The chemical problem at this site is that greasy and charged groups sit side by side. The target, a DUF4265 domain-containing protein from Kribbella, offers a strand edge with exposed backbone, a spread of valine, isoleucine and tryptophan side chains, and arginines and aspartates in among them. A binder has to cover the nonpolar surface while accommodating the polar groups it displaces water from.

Target sequence: MSVLVHAEPVRRSAADWIARIALEPFGFDGQWEQVWLRRREGDLAELCCIPLLAYGVALGDVVRLSGDGSTVLGVVERSGRHVFRALLTVERTEEVAEIRAEIEAMCARAGLLLEWTDGRFVGIDIPPDADVSGLAGLVEARRLEWEWSSTLPFEAPRLRRWWRRR

Starting minibinder, 69 residues: NKDGRNQIPFSFEDLKEFKGLEDEELSYEELHELFASYVAELAKEIGVDPEDVELEFDEEKETFIAYIP

All structures and binding changes here are computed, reflecting how a predictive model judges each interface, and none is measured. At the start, the binder's first strand runs along the target's, with binder Gln7 making backbone hydrogen bonds to target Asp16 and Ile18, and two binder helices cover neighboring surface. Each candidate is compared with the template, meaning the best design so far.

Think of the first candidate, leucine in place of Phe18 in the binder's first helix, as a neutral edit for predicted binding. The phenylalanine lies against target Val3, Arg20 and Trp32, while leucine keeps only Trp32. Elsewhere, binder Asp14 gains a salt bridge to target Arg20, binder Tyr38 loses its hydrogen bond to that arginine, and binder Ser11 loses its hydrogen bond to target Asp68. The full reach of the ring seems dispensable, and the template stays.

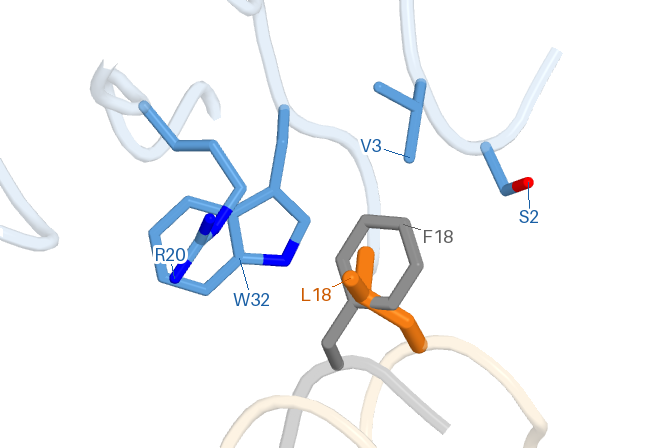
Leucine in place of binder Phe18 near target Val3, Arg20 and Trp32, with the old side chain in gray, the new one in orange and target residues in blue. Only one of the repeated predictions is pictured each time, with dashes for its possible hydrogen bonds; the text follows the consensus of the predictions, so the two can differ.

Relative to the template, alanine in place of Ser11 makes for a poorer predicted binder. This serine, on the first strand, hydrogen bonds to target Asp68 and uses its backbone to bond to target Ser70. Alanine has no hydroxyl and only grazes both. Weakening that polar attachment is the likely cost, although the previous candidate tolerates losing the Asp68 bond, so that bond alone may not explain it.

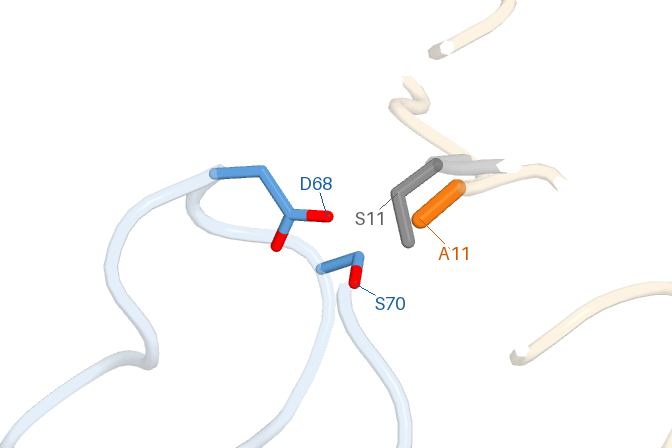
Alanine in place of binder Ser11, beside target Asp68 and Ser70.

Next is phenylalanine in place of Ile46, and this variant is predicted to bind far more weakly than the template. The isoleucine, in the second helix, rests against target Trp36. With phenylalanine the model cannot settle on a reliable complex, so there are no new contacts to read. Both residues are hydrophobic, which suggests that the trouble is the size or shape of the ring.

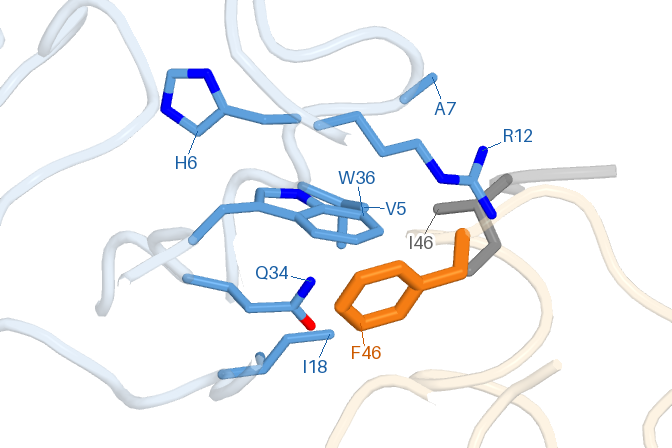
Phenylalanine in place of binder Ile46, overlaid on the template's pose near target Val5, Ile18 and Trp36.

Arginine in place of Ile68 is a large downgrade to predicted binding. The isoleucine sits on the binder's third strand and only brushes target Arg12, and the variant has no trustworthy docked arrangement. So marginal a contact hardly explains the drop. Bringing a positive charge near Arg12 is one plausible cause, and disturbing the binder's own packing is another.

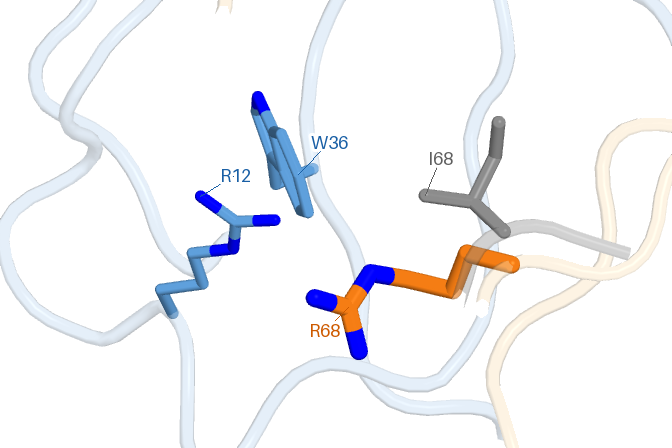
Arginine in place of binder Ile68, overlaid on the template's pose near target Arg12 and Trp36.

Compared with the template, tryptophan in place of Leu42 gives a much poorer binder in the prediction. Leucine reaches from the second helix to target Val5, a simple aliphatic pairing. With tryptophan, the binder's placement becomes uncertain. I would infer that the space suits a compact nonpolar group and cannot easily take an indole.

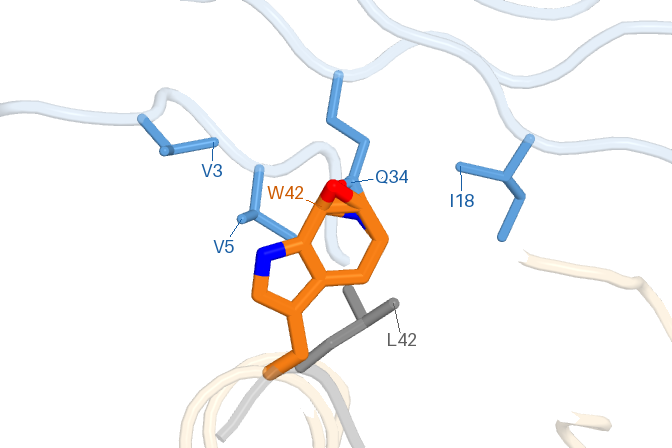
Tryptophan in place of binder Leu42, near target Val3, Val5, Ile18 and Gln34.

So, methionine in place of Phe18 versus the template: they are predicted to bind about the same. Methionine keeps target Val3 and Arg20 and gives up Trp32, the reverse of leucine's pattern. Binder Ser11 and Tyr38 again lose their hydrogen bonds to target Asp68 and Arg20, respectively. The position appears to accept various sizeable hydrophobic side chains, and phenylalanine stays.

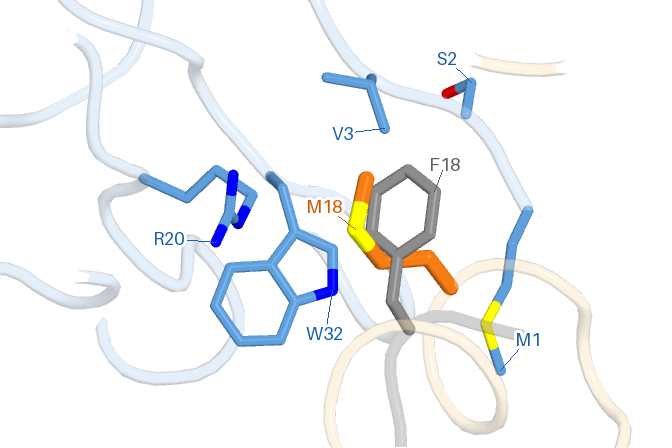
Methionine in place of binder Phe18, near target Val3, Arg20 and Trp32.

Think of lysine in place of Ser11 as a major downgrade to modelled binding. On paper, an amine could replace the serine's hydrogen bond to target Asp68 with a salt bridge, yet no dependable complex emerges. Taken with the alanine result, this suggests that the spot needs a short polar group, and that an opposite charge on a long chain is no substitute.

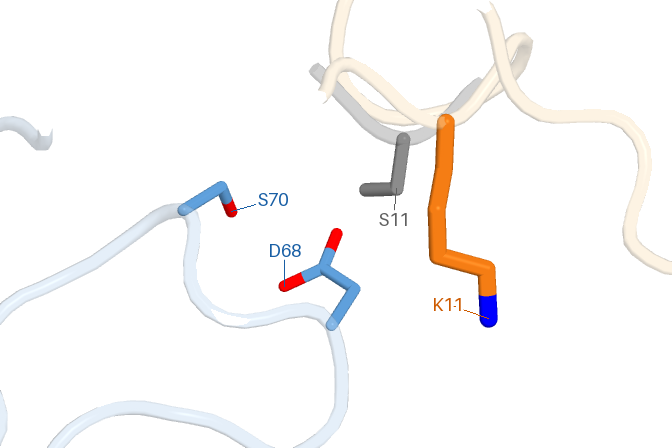
Lysine in place of binder Ser11, beside target Asp68 and Ser70.

Relative to the template, arginine in place of Leu42 makes a far poorer predicted binder. The leucine's contact with target Val5 gives way to a complex that the model cannot place with confidence. A guanidinium group is costly to strip of water, and valine offers it nothing in return. Arginine and tryptophan are also both larger than leucine, so crowding could account for both results.

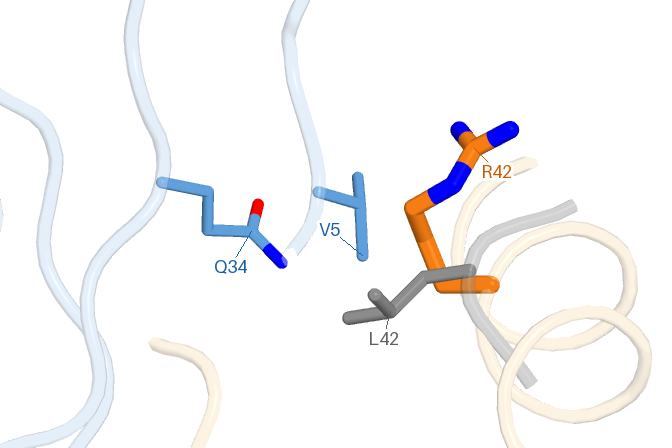
Arginine in place of binder Leu42, near target Val5 and Gln34.

With threonine in place of Asn6, the variant is predicted to bind tighter than the template. The asparagine, on the first strand, hydrogen bonds to the backbone of target Asp16 and Trp17 and touches Asp16, Ile18 and Trp36. Threonine bonds instead to target Arg12 and the backbone of Ala15, keeps those packing partners and adds Trp17. Its hydroxyl and methyl plausibly suit this mixed surface, and its branched shape generally favors strands. This candidate becomes the template.

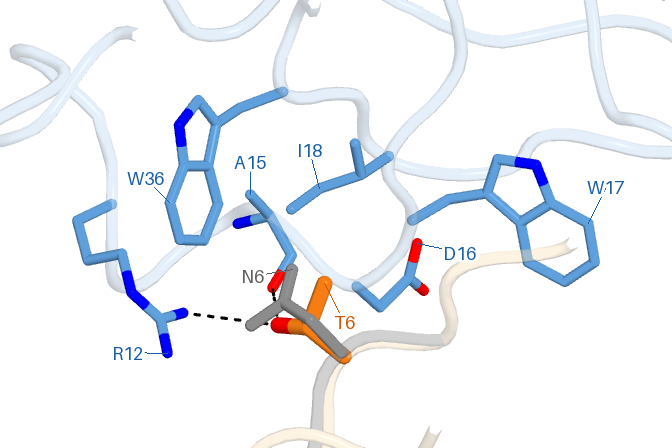
Threonine in place of binder Asn6, among target Arg12, Ala15, Asp16, Trp17, Ile18 and Trp36.

Serine in place of Asp14, made on the Thr6 template, is a large upgrade to predicted binding. The aspartate in the first helix touches target Ser70 but holds its negative charge close to target Asp68. Serine hydrogen bonds to both, and the backbone bond from binder Ser11 shifts from target Ser70 to Asp68. The likely benefit is that a repulsion becomes an attraction, though this edit cannot separate losing the charge from gaining the hydroxyl. The template now carries Thr6 and Ser14.

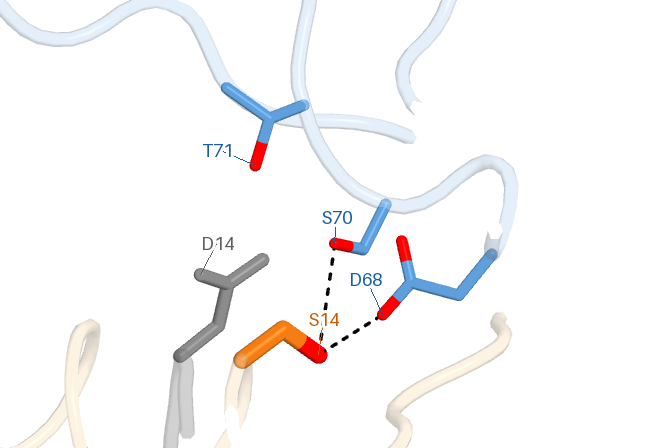
Serine in place of binder Asp14, beside target Asp68, Ser70 and Thr71.

Against this template, aspartate in place of Phe10 yields a much poorer predicted binder. The phenylalanine, on the first strand, lies against target Arg20. Aspartate might seem a natural partner for arginine, but the model finds no convincing way to dock the variant. The broad nonpolar ring probably supplies packing, against the target or within the binder, that a small carboxylate cannot.

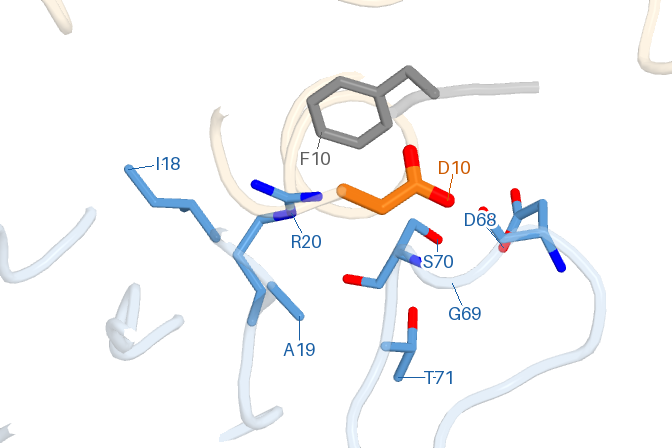
Aspartate in place of binder Phe10, overlaid on the template's pose near target Ile18, Arg20 and Asp68.

So, leucine in place of Ile8 versus the template: predicted binding is about equal. Either side chain reaches from the first strand to target Ile18. They have the same size and differ in branching, which this hydrophobic contact seems not to mind. Isoleucine stays.

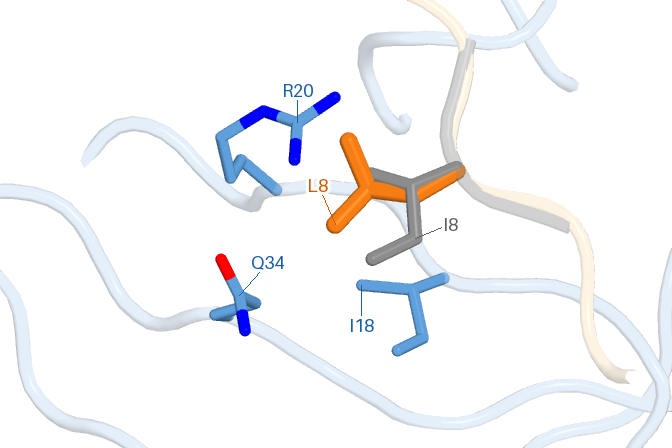
Leucine in place of binder Ile8, near target Ile18, Arg20 and Gln34.

Think of phenylalanine in place of Tyr28 as neutral for predicted binding. Neither residue makes a lasting contact with the target from this position in the second helix, so the hydroxyl has no evident interface role to lose. Binder Pro9 picks up a contact with target Ser70, but the edit is not carried forward.

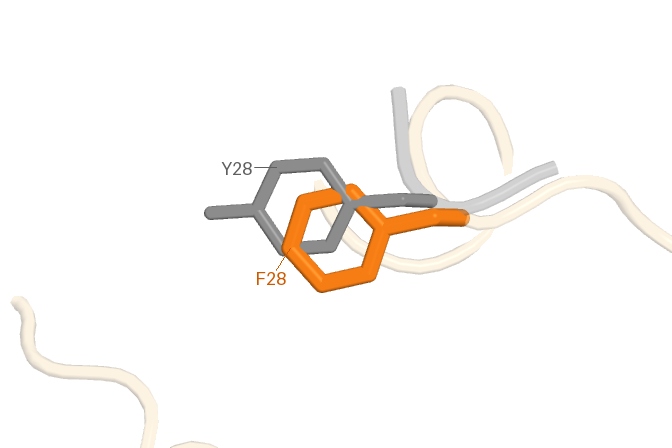
Phenylalanine in place of binder Tyr28, with no target residue close enough to be drawn.

Relative to the template, glutamine in place of Glu45 makes an equivalent binder in the prediction. Both lean from the second helix onto target Val5, and binder Pro9 again gains contact with target Ser70. Valine has no use for a charge, so the contact presumably depends on the carbon stem that the two side chains share. Glutamate remains.

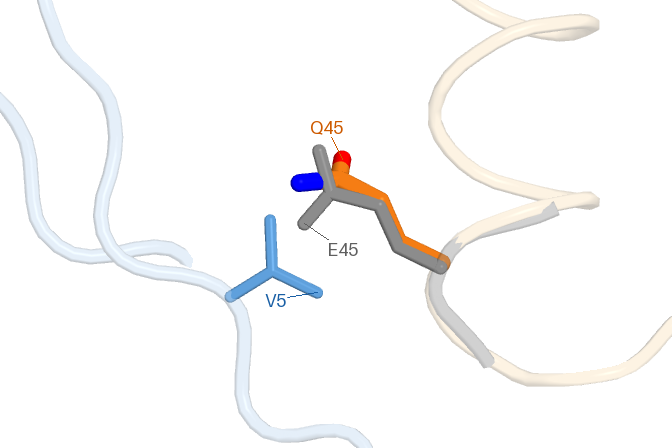
Glutamine in place of binder Glu45, beside target Val5.

With phenylalanine in place of Tyr38, variant and template are expected to bind about the same. The tyrosine, also in the second helix, hydrogen bonds to target Arg20 and Gln34, whereas phenylalanine simply rests against Gln34. Those bonds apparently add little on balance, perhaps because water serves the same groups nearly as well. The template keeps its tyrosine.

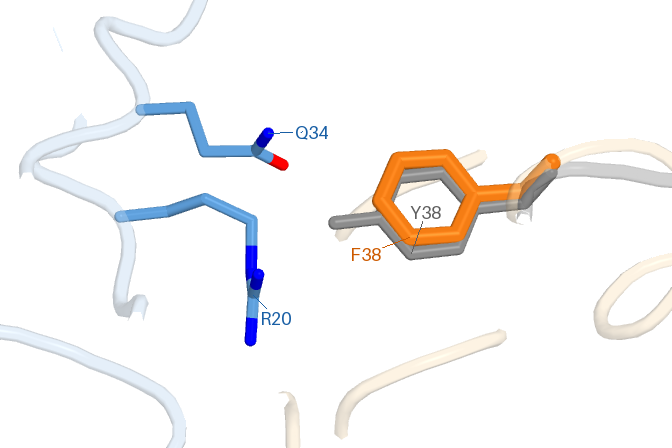
Phenylalanine in place of binder Tyr38, near target Arg20 and Gln34.

Leucine in place of Ile68 is a neutral edit for modelled binding. Isoleucine's faint contact with target Arg12 is exchanged for leucine's contact with target Trp36, with no clear gain. Set beside the arginine result, this suggests that the position tolerates a change of branching in an uncharged aliphatic residue much better than a long cation.

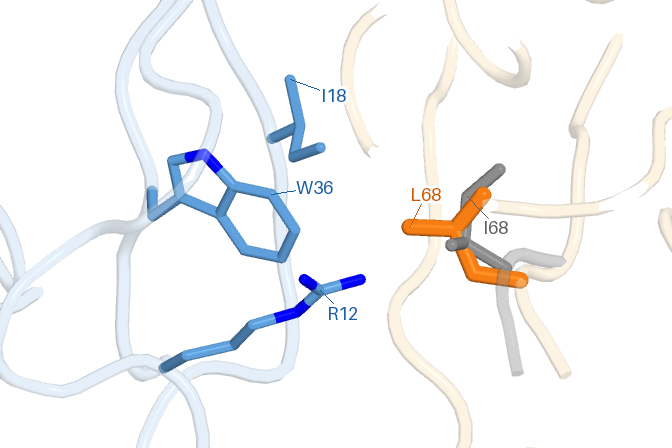
Leucine in place of binder Ile68, near target Arg12, Ile18 and Trp36.

The best design overall carries threonine in place of Asn6 and serine in place of Asp14. It is predicted to bind far better than the starting design, with a confidently modelled interface. Thr6 keeps its bond to the backbone of target Ala15 there, although the one to Arg12 does not persist.

Final sequence: NKDGRTQIPFSFESLKEFKGLEDEELSYEELHELFASYVAELAKEIGVDPEDVELEFDEEKETFIAYIP

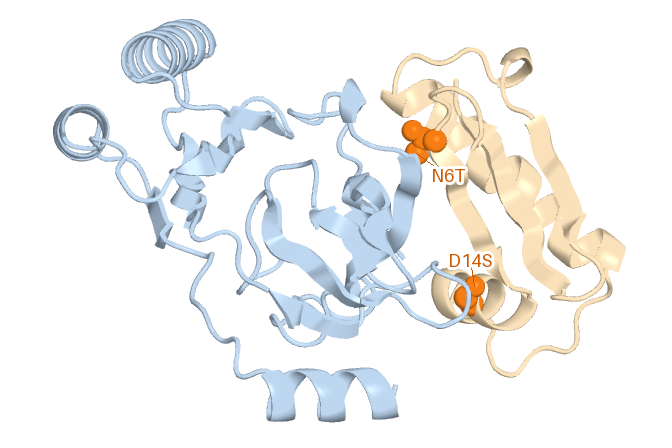
The whole final complex, with the target in pale blue, the binder in pale orange and the changed side chains, Thr6 and Ser14, as orange spheres.

What the predictions favor for this target is a binder strand paired through Gln7 with the backbone of target Asp16 and Ile18. Along that strand they favor threonine at position 6, where polar backbone meets hydrophobic side chains, isoleucine or leucine at 8, and phenylalanine at 10 against target Arg20. Facing the target's loop at Asp68 and Ser70, they favor small, neutral hydrogen bonders, with serine at both binder positions 11 and 14.

On the nonpolar surface, the model prefers binder Leu42 against target Val5 and binder Ile46 against target Trp36, and accepts phenylalanine, leucine or methionine at binder position 18. The hydroxyls of binder Tyr28 and Tyr38 and the charge of Glu45 each appear optional. The things to avoid in the binder, by these predictions, are an acid at 14 next to target Asp68, alanine or lysine at 11, bulky rings at 42 or 46, and charged replacements for the hydrophobic residues at 10, 42 and 68, even when an opposite charge on the target looks within reach.